Shaping a nanobody interface against MliC

The target is MliC, a membrane-bound inhibitor of c-type lysozyme from Fulvimonas soli. The site poses a problem of mixed chemistry: nonpolar side chains lie among exposed backbone groups, polar loops and charges of both signs. A binder has to cover the nonpolar surface without leaving the polar groups stranded.

Target sequence: MSAARRMPRGAALLAAVFAIAGCRHRASLEMTPSNFSECGGPNVVAHVKWRASDNPDDPISIYVSSVGQPPKLWYTGAHSGELDTGPWMSDGATLLLQDARGKVLARRTMTSTDCPPGAPVAGH

Starting design, a nanobody of 115 residues: EVQLVESGGGLVQTGDSLRLSCAASGSTIGFAPAAWFRQAPGKQRELVARVGFMDSTDYADFAKVRFTISRDTAKQTVYLQMSSLRPEDTAVYYCAVVKRGRVYWGQGTQVTVSS

Here is the predicted structure of the unmutated complex.
């Protein structure tokens, strides 16, 4: 008499659950650099990349936030893209990616480190 | 460490103008958030004006028309242009800068407006 072995039936449901959970990360904001050494000065130009996944017909906005101030508009337009900042990105500058209703979809904060006395000059 | 020194205060008459300067030394401040505060005798220190990233500005209600905050990043200096001064503007004026989560203060400069 051969014993029949039953196959487990649950594996396909786990794959569907992971696919649904992956949709929860629909917006992104990247800033390069996100940290810098002040040996080259207290400010940098940052390269910013963003992608919003909801309401592609509505514009997005990117604001710059300073401590204790209302955010200031930097960019408004396409739901995905990339753009360089001006040379004003420094420690504490915070980018806010917002939808047309003002909901913050993502944020990134620039940080820096001091230049130690006598540190080598970077690059050439 | 950031070091701040205010200057440009003094005794003036009602209706006069003054420009206050806040010179930064030690670490450079670049476009770091900066502000002017004032403190009259017997009163709490109060915000006058601030400048943030991308040269965003914000003013207390009493300052919106008569005062202008600005900066010159090449000189590492923050300014407060004050016009149409009144006796109630009499105070010690302080400069503040925020860098790496710390608030740096100058020692203040006295402004006295006589009637």
């Amino acid at each position: 008499m051969s014993a029949a072995r039953r196959m487990p039936r649950g594996a396909a449901l786990l794959a569907a659950v992971f696919a649904i959970a992956g949709c929860r990360h629909r917006a992104s904001l990247e800033m390069t650099p996100s940290n810098f050494s002040e040996c080259g000065g207290p400010n940098v130009v940052a390269h910013v990349k963003w992608r919003a996944s909801d309401n592609p017909d509505d514009p997005i906005s990117i604001y710059v936030s300073s401590v204790g101030q209302p955010p200031k508009l930097w960019y408004t337009g396409a739901h995905s893209g990339e753009l360089d900042t001006g040379p004003w990105m420094s420690d504490g500058a915070t980018l806010l990616l917002q939808d047309a209703r003002g909901k913050v979809l993502a944020r990134r904060t620039m940080t820096s480190t001091d230049c130690p006395p006598g540190a080598p000059v970077a690059g050439h | 460490e950031v070091q701040l020194v205010e200057s440009g205060g003094g005794l003036v008459q009602t209706g006069d103008s003054l420009r206050l300067s806040c010179a930064a030394s030690g670490s450079t401040i670049g476009f770091a958030p900066a502000a002017w505060f004032r403190q009259a005798p017997g009163k709490q220190r109060e915000l006058v004006a601030r400048v943030g990233f991308m040269d965003s500005t914000d003013y207390a209600d009493f300052a919106k028309v008569r005062f202008t905050i600005s900066r010159d990043t090449a000189k590492q200096t923050v300014y407060l242009q004050m016009s149409s001064l009144r006796p109630e503007d009499t105070a010690v004026y302080y400069c503040a800068v925020v860098k790496r989560g710390r608030v740096y203060w100058g020692q203040g400069t006295q402004v006295t407006v006589s009637s």

Numbering is sequential along each chain and follows no antibody scheme. All structures and outcomes here are computational predictions, and none comes from an experiment.

At the outset, the binder's CDR1 lies against target P42, N43 and W88. Its CDR2 spans target V64 to W74 and reaches W88 and A93, while CDR3 meets the target's acidic E38, D91 and D114. Each step makes substitutions in the binder and is compared with the working design, the best found up to that point.

Step 1. Changing F to M at position 53 and K to R at position 99 gives a variant that scores above the starting design. In CDR2, F53 rests on target V64, S66, S90, G92 and A93, with a backbone hydrogen bond to S66. M53 keeps V64 and A93 and trades the rest for W88, so its flexible chain may suit this nonpolar patch better than a rigid ring. In CDR3, R99 preserves the salt bridge to target E38. Nearby, binder R100 exchanges a backbone hydrogen bond to target D91 for a salt bridge. The step cannot apportion the gain, and both substitutions are carried forward.

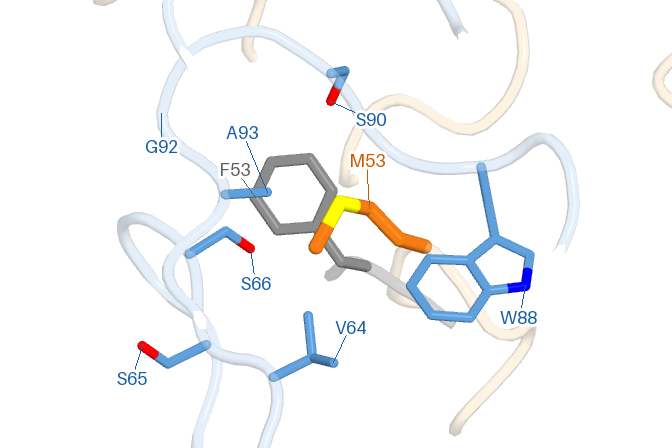
F to M at position 53 near target V64, W88 and A93, with the old side chain gray, the new one orange and target residues blue. Throughout, dashed lines are the polar contacts of just the one model drawn; the text counts only contacts that most of the models share.

Step 2. With G to Y at position 30, the variant scores below the working design. The CDR1 glycine only grazes target P42 and N43. Tyrosine settles against P42, but binder T28 loses its own contact there and F31 loses its backbone hydrogen bond to N43. The ring appears to gain its place at its neighbours' expense.

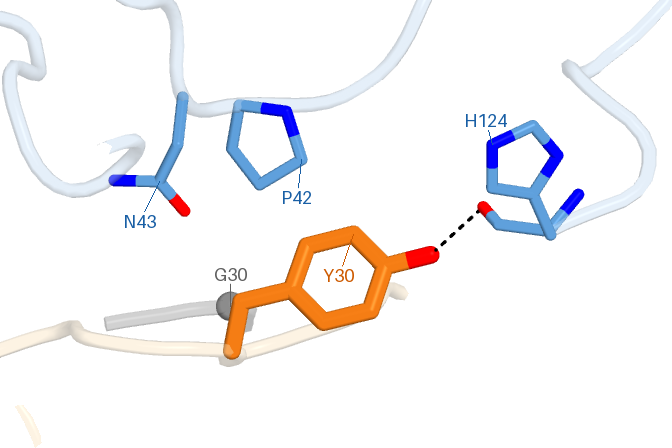
G to Y at position 30, with target P42 and N43.

Step 3. T to L at position 28, together with F to H at position 31, scores above the working design. Both lie in CDR1. Leucine meets target P42 as threonine does, offering a more fully nonpolar surface to the proline ring. Histidine gives up target P87 but retains the packing on N43 and W88 and the backbone bond to N43. The contacts change too little to explain the gain, and both substitutions are kept.

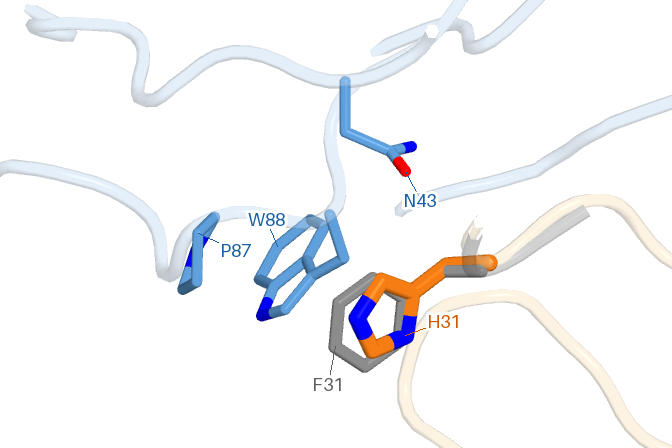
F to H at position 31, with target N43, P87 and W88.

Step 4. The pairing of G to P at position 52 and R to Y at position 100 scores far below the working design, and no reliable pose emerges. Binder G52 only brushes target Q69, but proline would restrict the CDR2 backbone. Tyrosine lacks the charge with which binder R100 pairs with target E38 and D91. Either could be responsible.

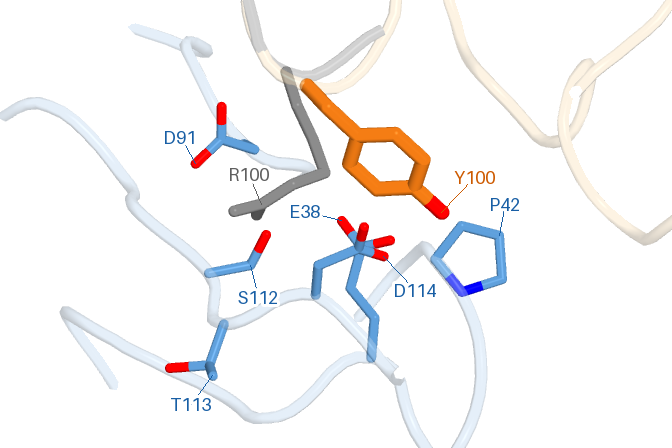
R to Y at position 100, overlaid on the working design's pose, with target E38, D91, S112 and D114.

Step 5. V to D at position 51 and D to N at position 58 leave the variant far below the working design, with its placement uncertain. Binder V51 hardly meets target Q69, and a charge there may disturb the packing of CDR2 itself. Asparagine cannot reproduce the salt bridge from binder D58 to target K72.

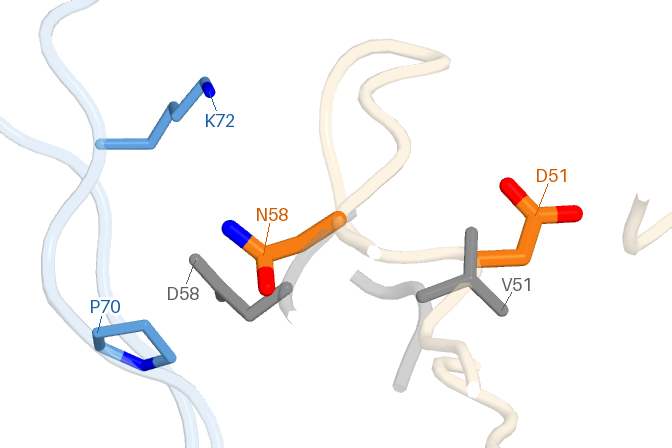
V to D at position 51 and D to N at position 58, with target P70 and K72.

Step 6. A single substitution, R to H at position 50, scores far above the working design. In CDR2, arginine hydrogen bonds to the backbone of target G68 and lies against Q69, whereas histidine keeps only the bond. Binder P33 and V98 now reach G68, and the backbone of M53 bonds to Q69. The shorter side chain plausibly lets all three CDRs close around this target loop. H50 joins the working design.

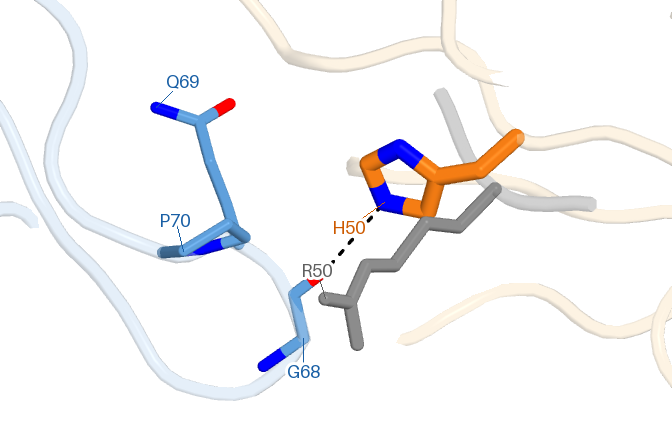
R to H at position 50, with target G68, Q69 and P70.

Step 7. G to F at position 30 scores far below the working design. The glycine's light touch on target P42 and N43 gives way to a complex that cannot be modelled with confidence. As with tyrosine, a ring may be more than this part of CDR1 can accommodate.

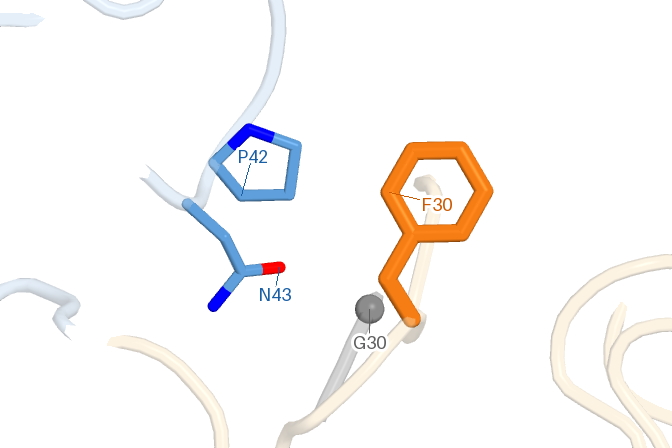
G to F at position 30, with target P42 and N43.

Step 8. Combining G to L at position 30 with D to E at position 58 puts the variant below the working design. Leucine gains contact with target P42. Glutamate keeps the negative charge yet loses the salt bridge to target K72, which suggests that side-chain length matters to this pairing. Binder P33 also leaves target Q69, and V98 leaves G68.

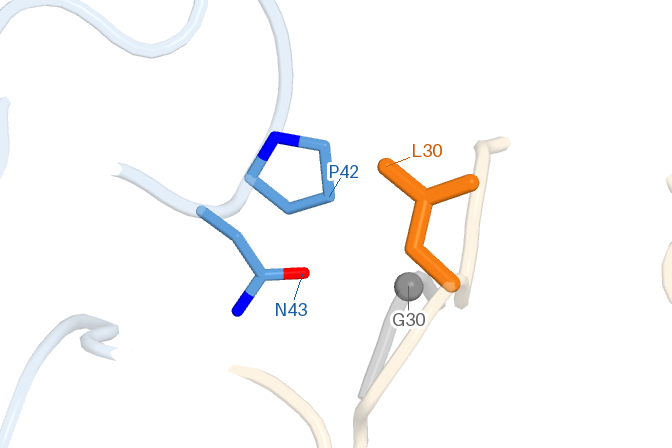
G to L at position 30, with target P42 and N43.

Step 9. After R to K at position 100, the variant scores about level with the working design. Arginine forms salt bridges with target E38 and D91, and lysine forms them with E38 and D114. Both hydrogen bond to the side chain of target S112. This acidic cluster seems to accept either long, positive side chain, and arginine stays.

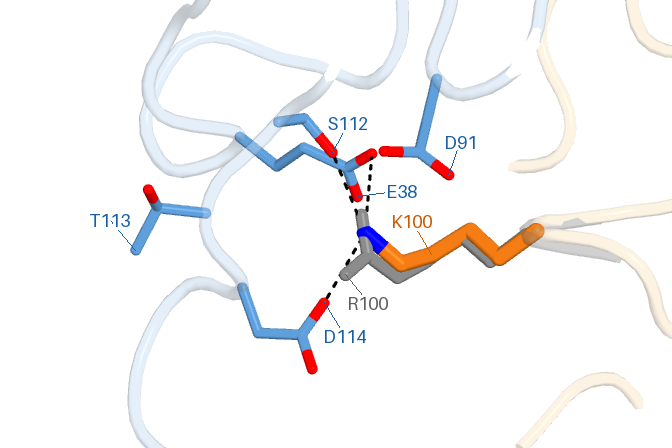
R to K at position 100, with target E38, D91, S112 and D114.

Step 10. P to S at position 33 and S to W at position 56 together score far below the working design. In CDR1, proline's packing on target G68 and Q69 is replaced by a serine hydrogen bond to the backbone of V67. In CDR2, tryptophan lies against target K72, as serine does. The binder shifts, pulling L28 off target P42 and V98 off G68, and the new bond apparently does not compensate.

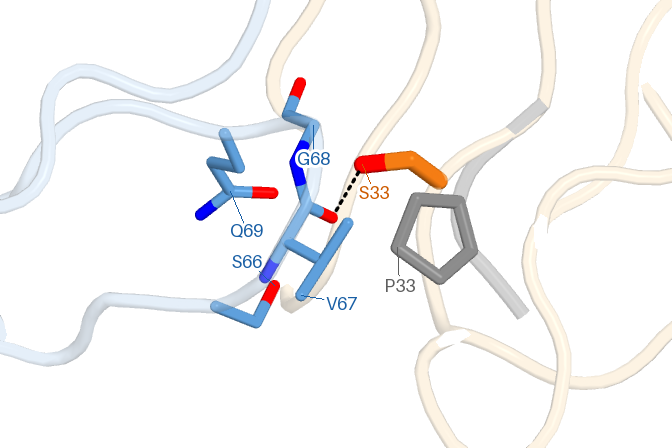
P to S at position 33, the earlier binder overlaid on the new pose, with target V67, G68 and Q69.

Step 11. A variant with P to H at position 33 and M to W at position 54 scores far below the working design and has no dependable pose. Binder P33 covers target G68 and Q69, while M54 fits among V64, K72, W74 and W88. Both replacements are bulkier and could crowd these surfaces.

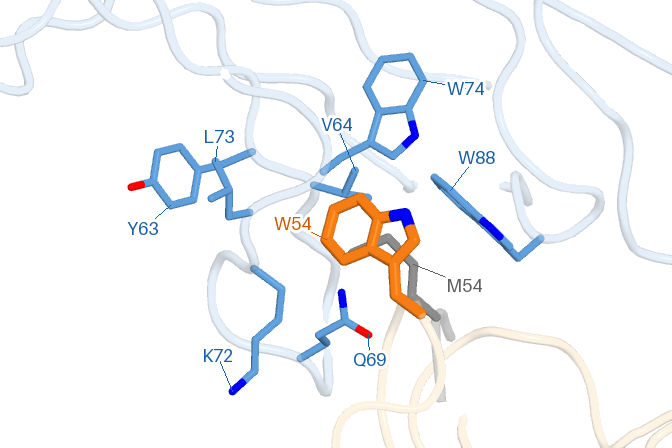
M to W at position 54, overlaid on the working design's pose, with target V64, K72, W74 and W88.

Step 12. H to Y at position 31, with H to N at position 50, falls far below the working design, leaving no trustworthy structure. Tyrosine may be too long for the space beside target N43 and W88, or asparagine may fail to reach the backbone of target G68. The two possibilities are not separated.

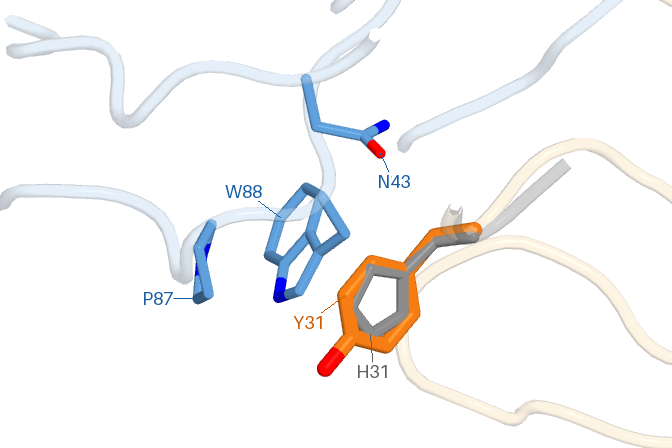
H to Y at position 31, with target N43, P87 and W88.

Step 13. When H to Y at position 50 accompanies D to S at position 58, the result scores far below the working design. Tyrosine lies on target G68 and Q69 without histidine's hydrogen bond, and binder P33 and V98 lose their contacts with those residues. The larger ring may be holding its neighbours away. Serine, meanwhile, forfeits the salt bridge to target K72 and finds no stable partner.

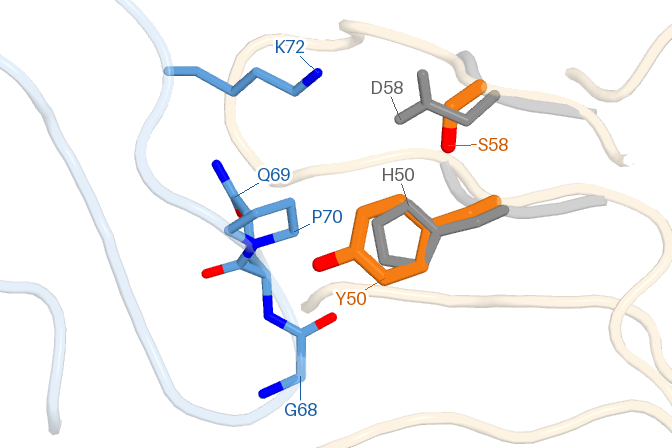
H to Y at position 50 and D to S at position 58, with target G68, Q69 and K72.

Step 14. H to M at position 31 and M to I at position 53 yield a variant scoring far below the working design. M31 reproduces histidine's contacts with target N43 and W88. The branched I53 keeps target V64, W88 and A93 and adds S65 and S66, but lacks the backbone bond to Q69. Binder P33 comes off target G68 and Q69, and D58 parts from K72, suggesting a poorer fit across the wider interface.

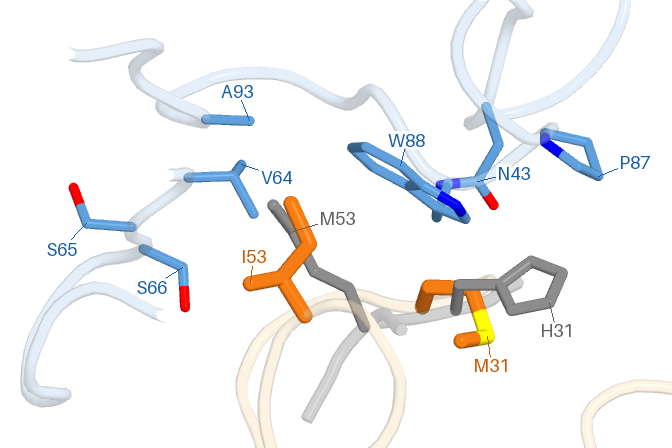
H to M at position 31 and M to I at position 53, with target N43, V64, W88 and A93.

Step 15. G to S at position 30, made alongside R to K at position 100, scores far below the working design. Like glycine, serine only grazes target P42 and N43. Lysine repeats its contacts from step 9, and binder V98 loses target G68. Since lysine alone makes little difference, suspicion falls on serine or the combination. The contacts hardly explain so large a drop, but CDR1 may need a backbone conformation that glycine adopts most easily.

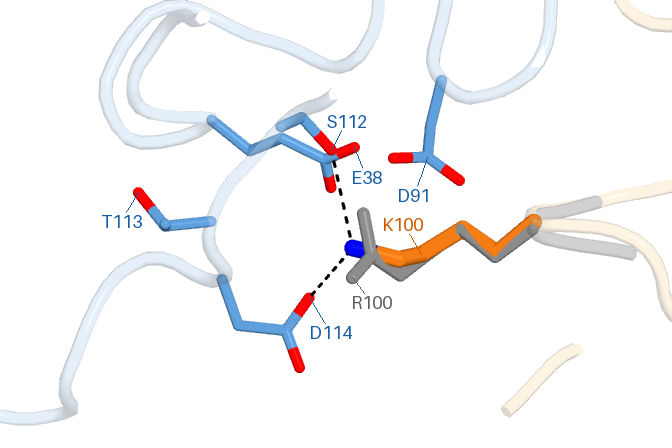
R to K at position 100, with target E38, D91, S112 and D114.

Step 16. M to F at position 53, a return to the starting residue, scores below the working design. Phenylalanine keeps target V64, W88 and A93 and spreads onto S65, S66, Q69 and K72. However, the backbone bond to Q69 disappears, and binder P33, M54 and V98 lose target G68, V64 and V67, respectively. Tested alone, the ring seems to obstruct packing that methionine permits.

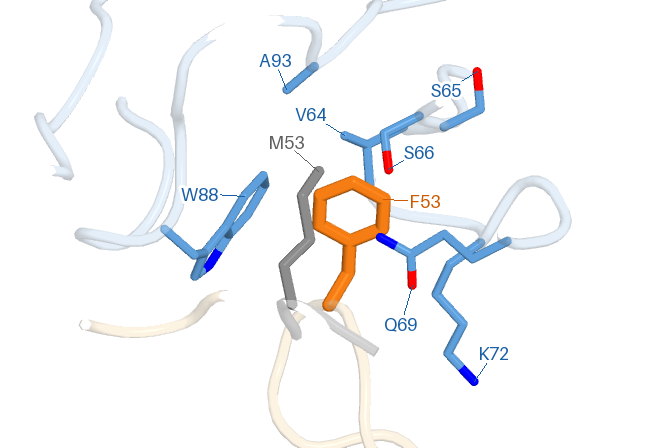
M to F at position 53, with target V64, S66, Q69, W88 and A93.

Step 17. With S to W at position 56 and R to T at position 100, the variant lands far below the working design and its pose is unresolved. Tryptophan adds bulk where serine meets target K72. Threonine is short and neutral, so it cannot supply arginine's salt bridges to target E38 and D91.

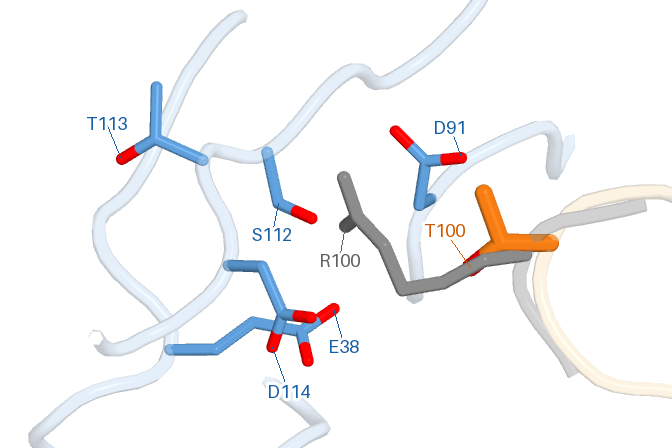
R to T at position 100, overlaid on the working design's pose, with target E38, D91 and D114.

Step 18. H to Y at position 31 and M to N at position 53 score far below the working design, with no convincing binding mode. Both original residues touch target W88. Tyrosine may crowd it, while asparagine would bring a polar amide to the nonpolar patch it forms with target V64 and A93.

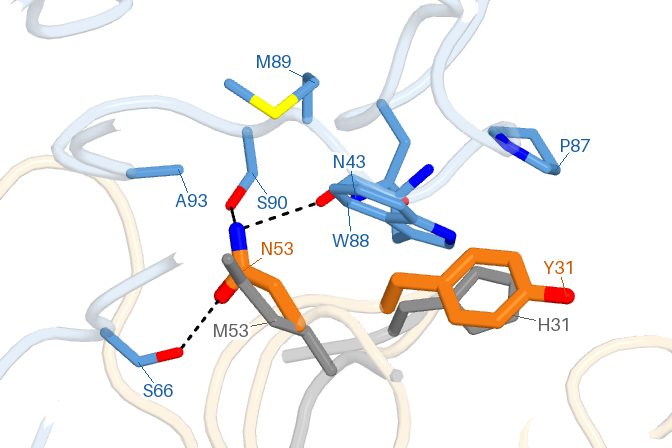
H to Y at position 31 and M to N at position 53, with target N43, W88 and A93.

Step 19. M to V at position 53, coupled with R to Y at position 100, scores far below the working design and gives no secure pose. Valine is nonpolar but may be too short to span target V64, W88 and A93. Tyrosine removes the positive charge facing target E38 and D91. Neither effect is isolated.

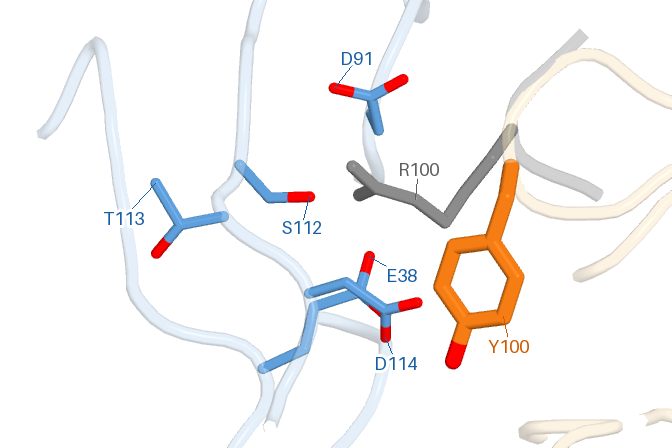
R to Y at position 100, overlaid on the working design's pose, with target E38, D91, S112 and D114.

The best design overall is that of step 6, which carries L28, H31, H50, M53 and R99. It scores far above the starting design, and its interface is predicted with confidence.

Final design: EVQLVESGGGLVQTGDSLRLSCAASGSLIGHAPAAWFRQAPGKQRELVAHVGMMDSTDYADFAKVRFTISRDTAKQTVYLQMSSLRPEDTAVYYCAVVRRGRVYWGQGTQVTVSS

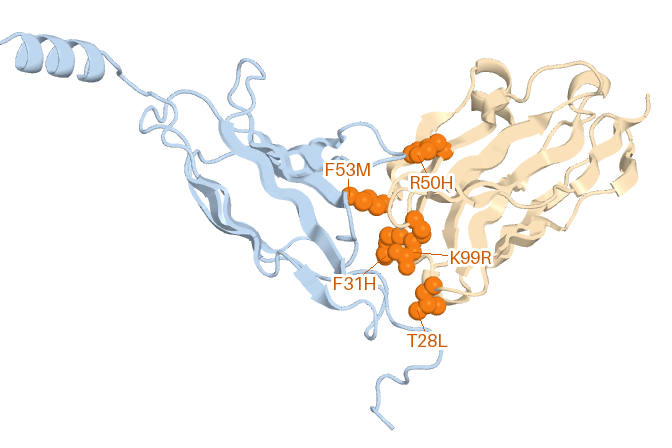
The final complex, with the target pale blue, the binder pale orange and the side chains that differ from the start shown as orange spheres.

The predictions favor a binder that closes tightly around target G68 and Q69. A compact histidine at binder position 50 bonds to that loop's backbone while leaving room for P33 and V98. Flexible, nonpolar methionines at binder positions 53 and 54 cover the target surface around V64 and W88, and the evidence is firmer for 53, which is tested alone. In CDR1, binder L28 and H31 are favored as a pair against target P42, N43 and W88, with glycine at position 30.

At the charged parts of the site, the predictions favor aspartate at binder position 58 opposite target K72, a positive residue at 99 opposite E38, and arginine or lysine at 100 among E38, D91 and D114. They argue most directly against replacing binder G30, or restoring arginine at 50 or phenylalanine at 53. Removing the charge at 58 or 100, replacing P33, and placing tryptophan at 54 or 56 also look unfavorable, although these appear only in paired substitutions. Above all, the modelled interface disfavors a side chain that gains contacts of its own by displacing those of its neighbours.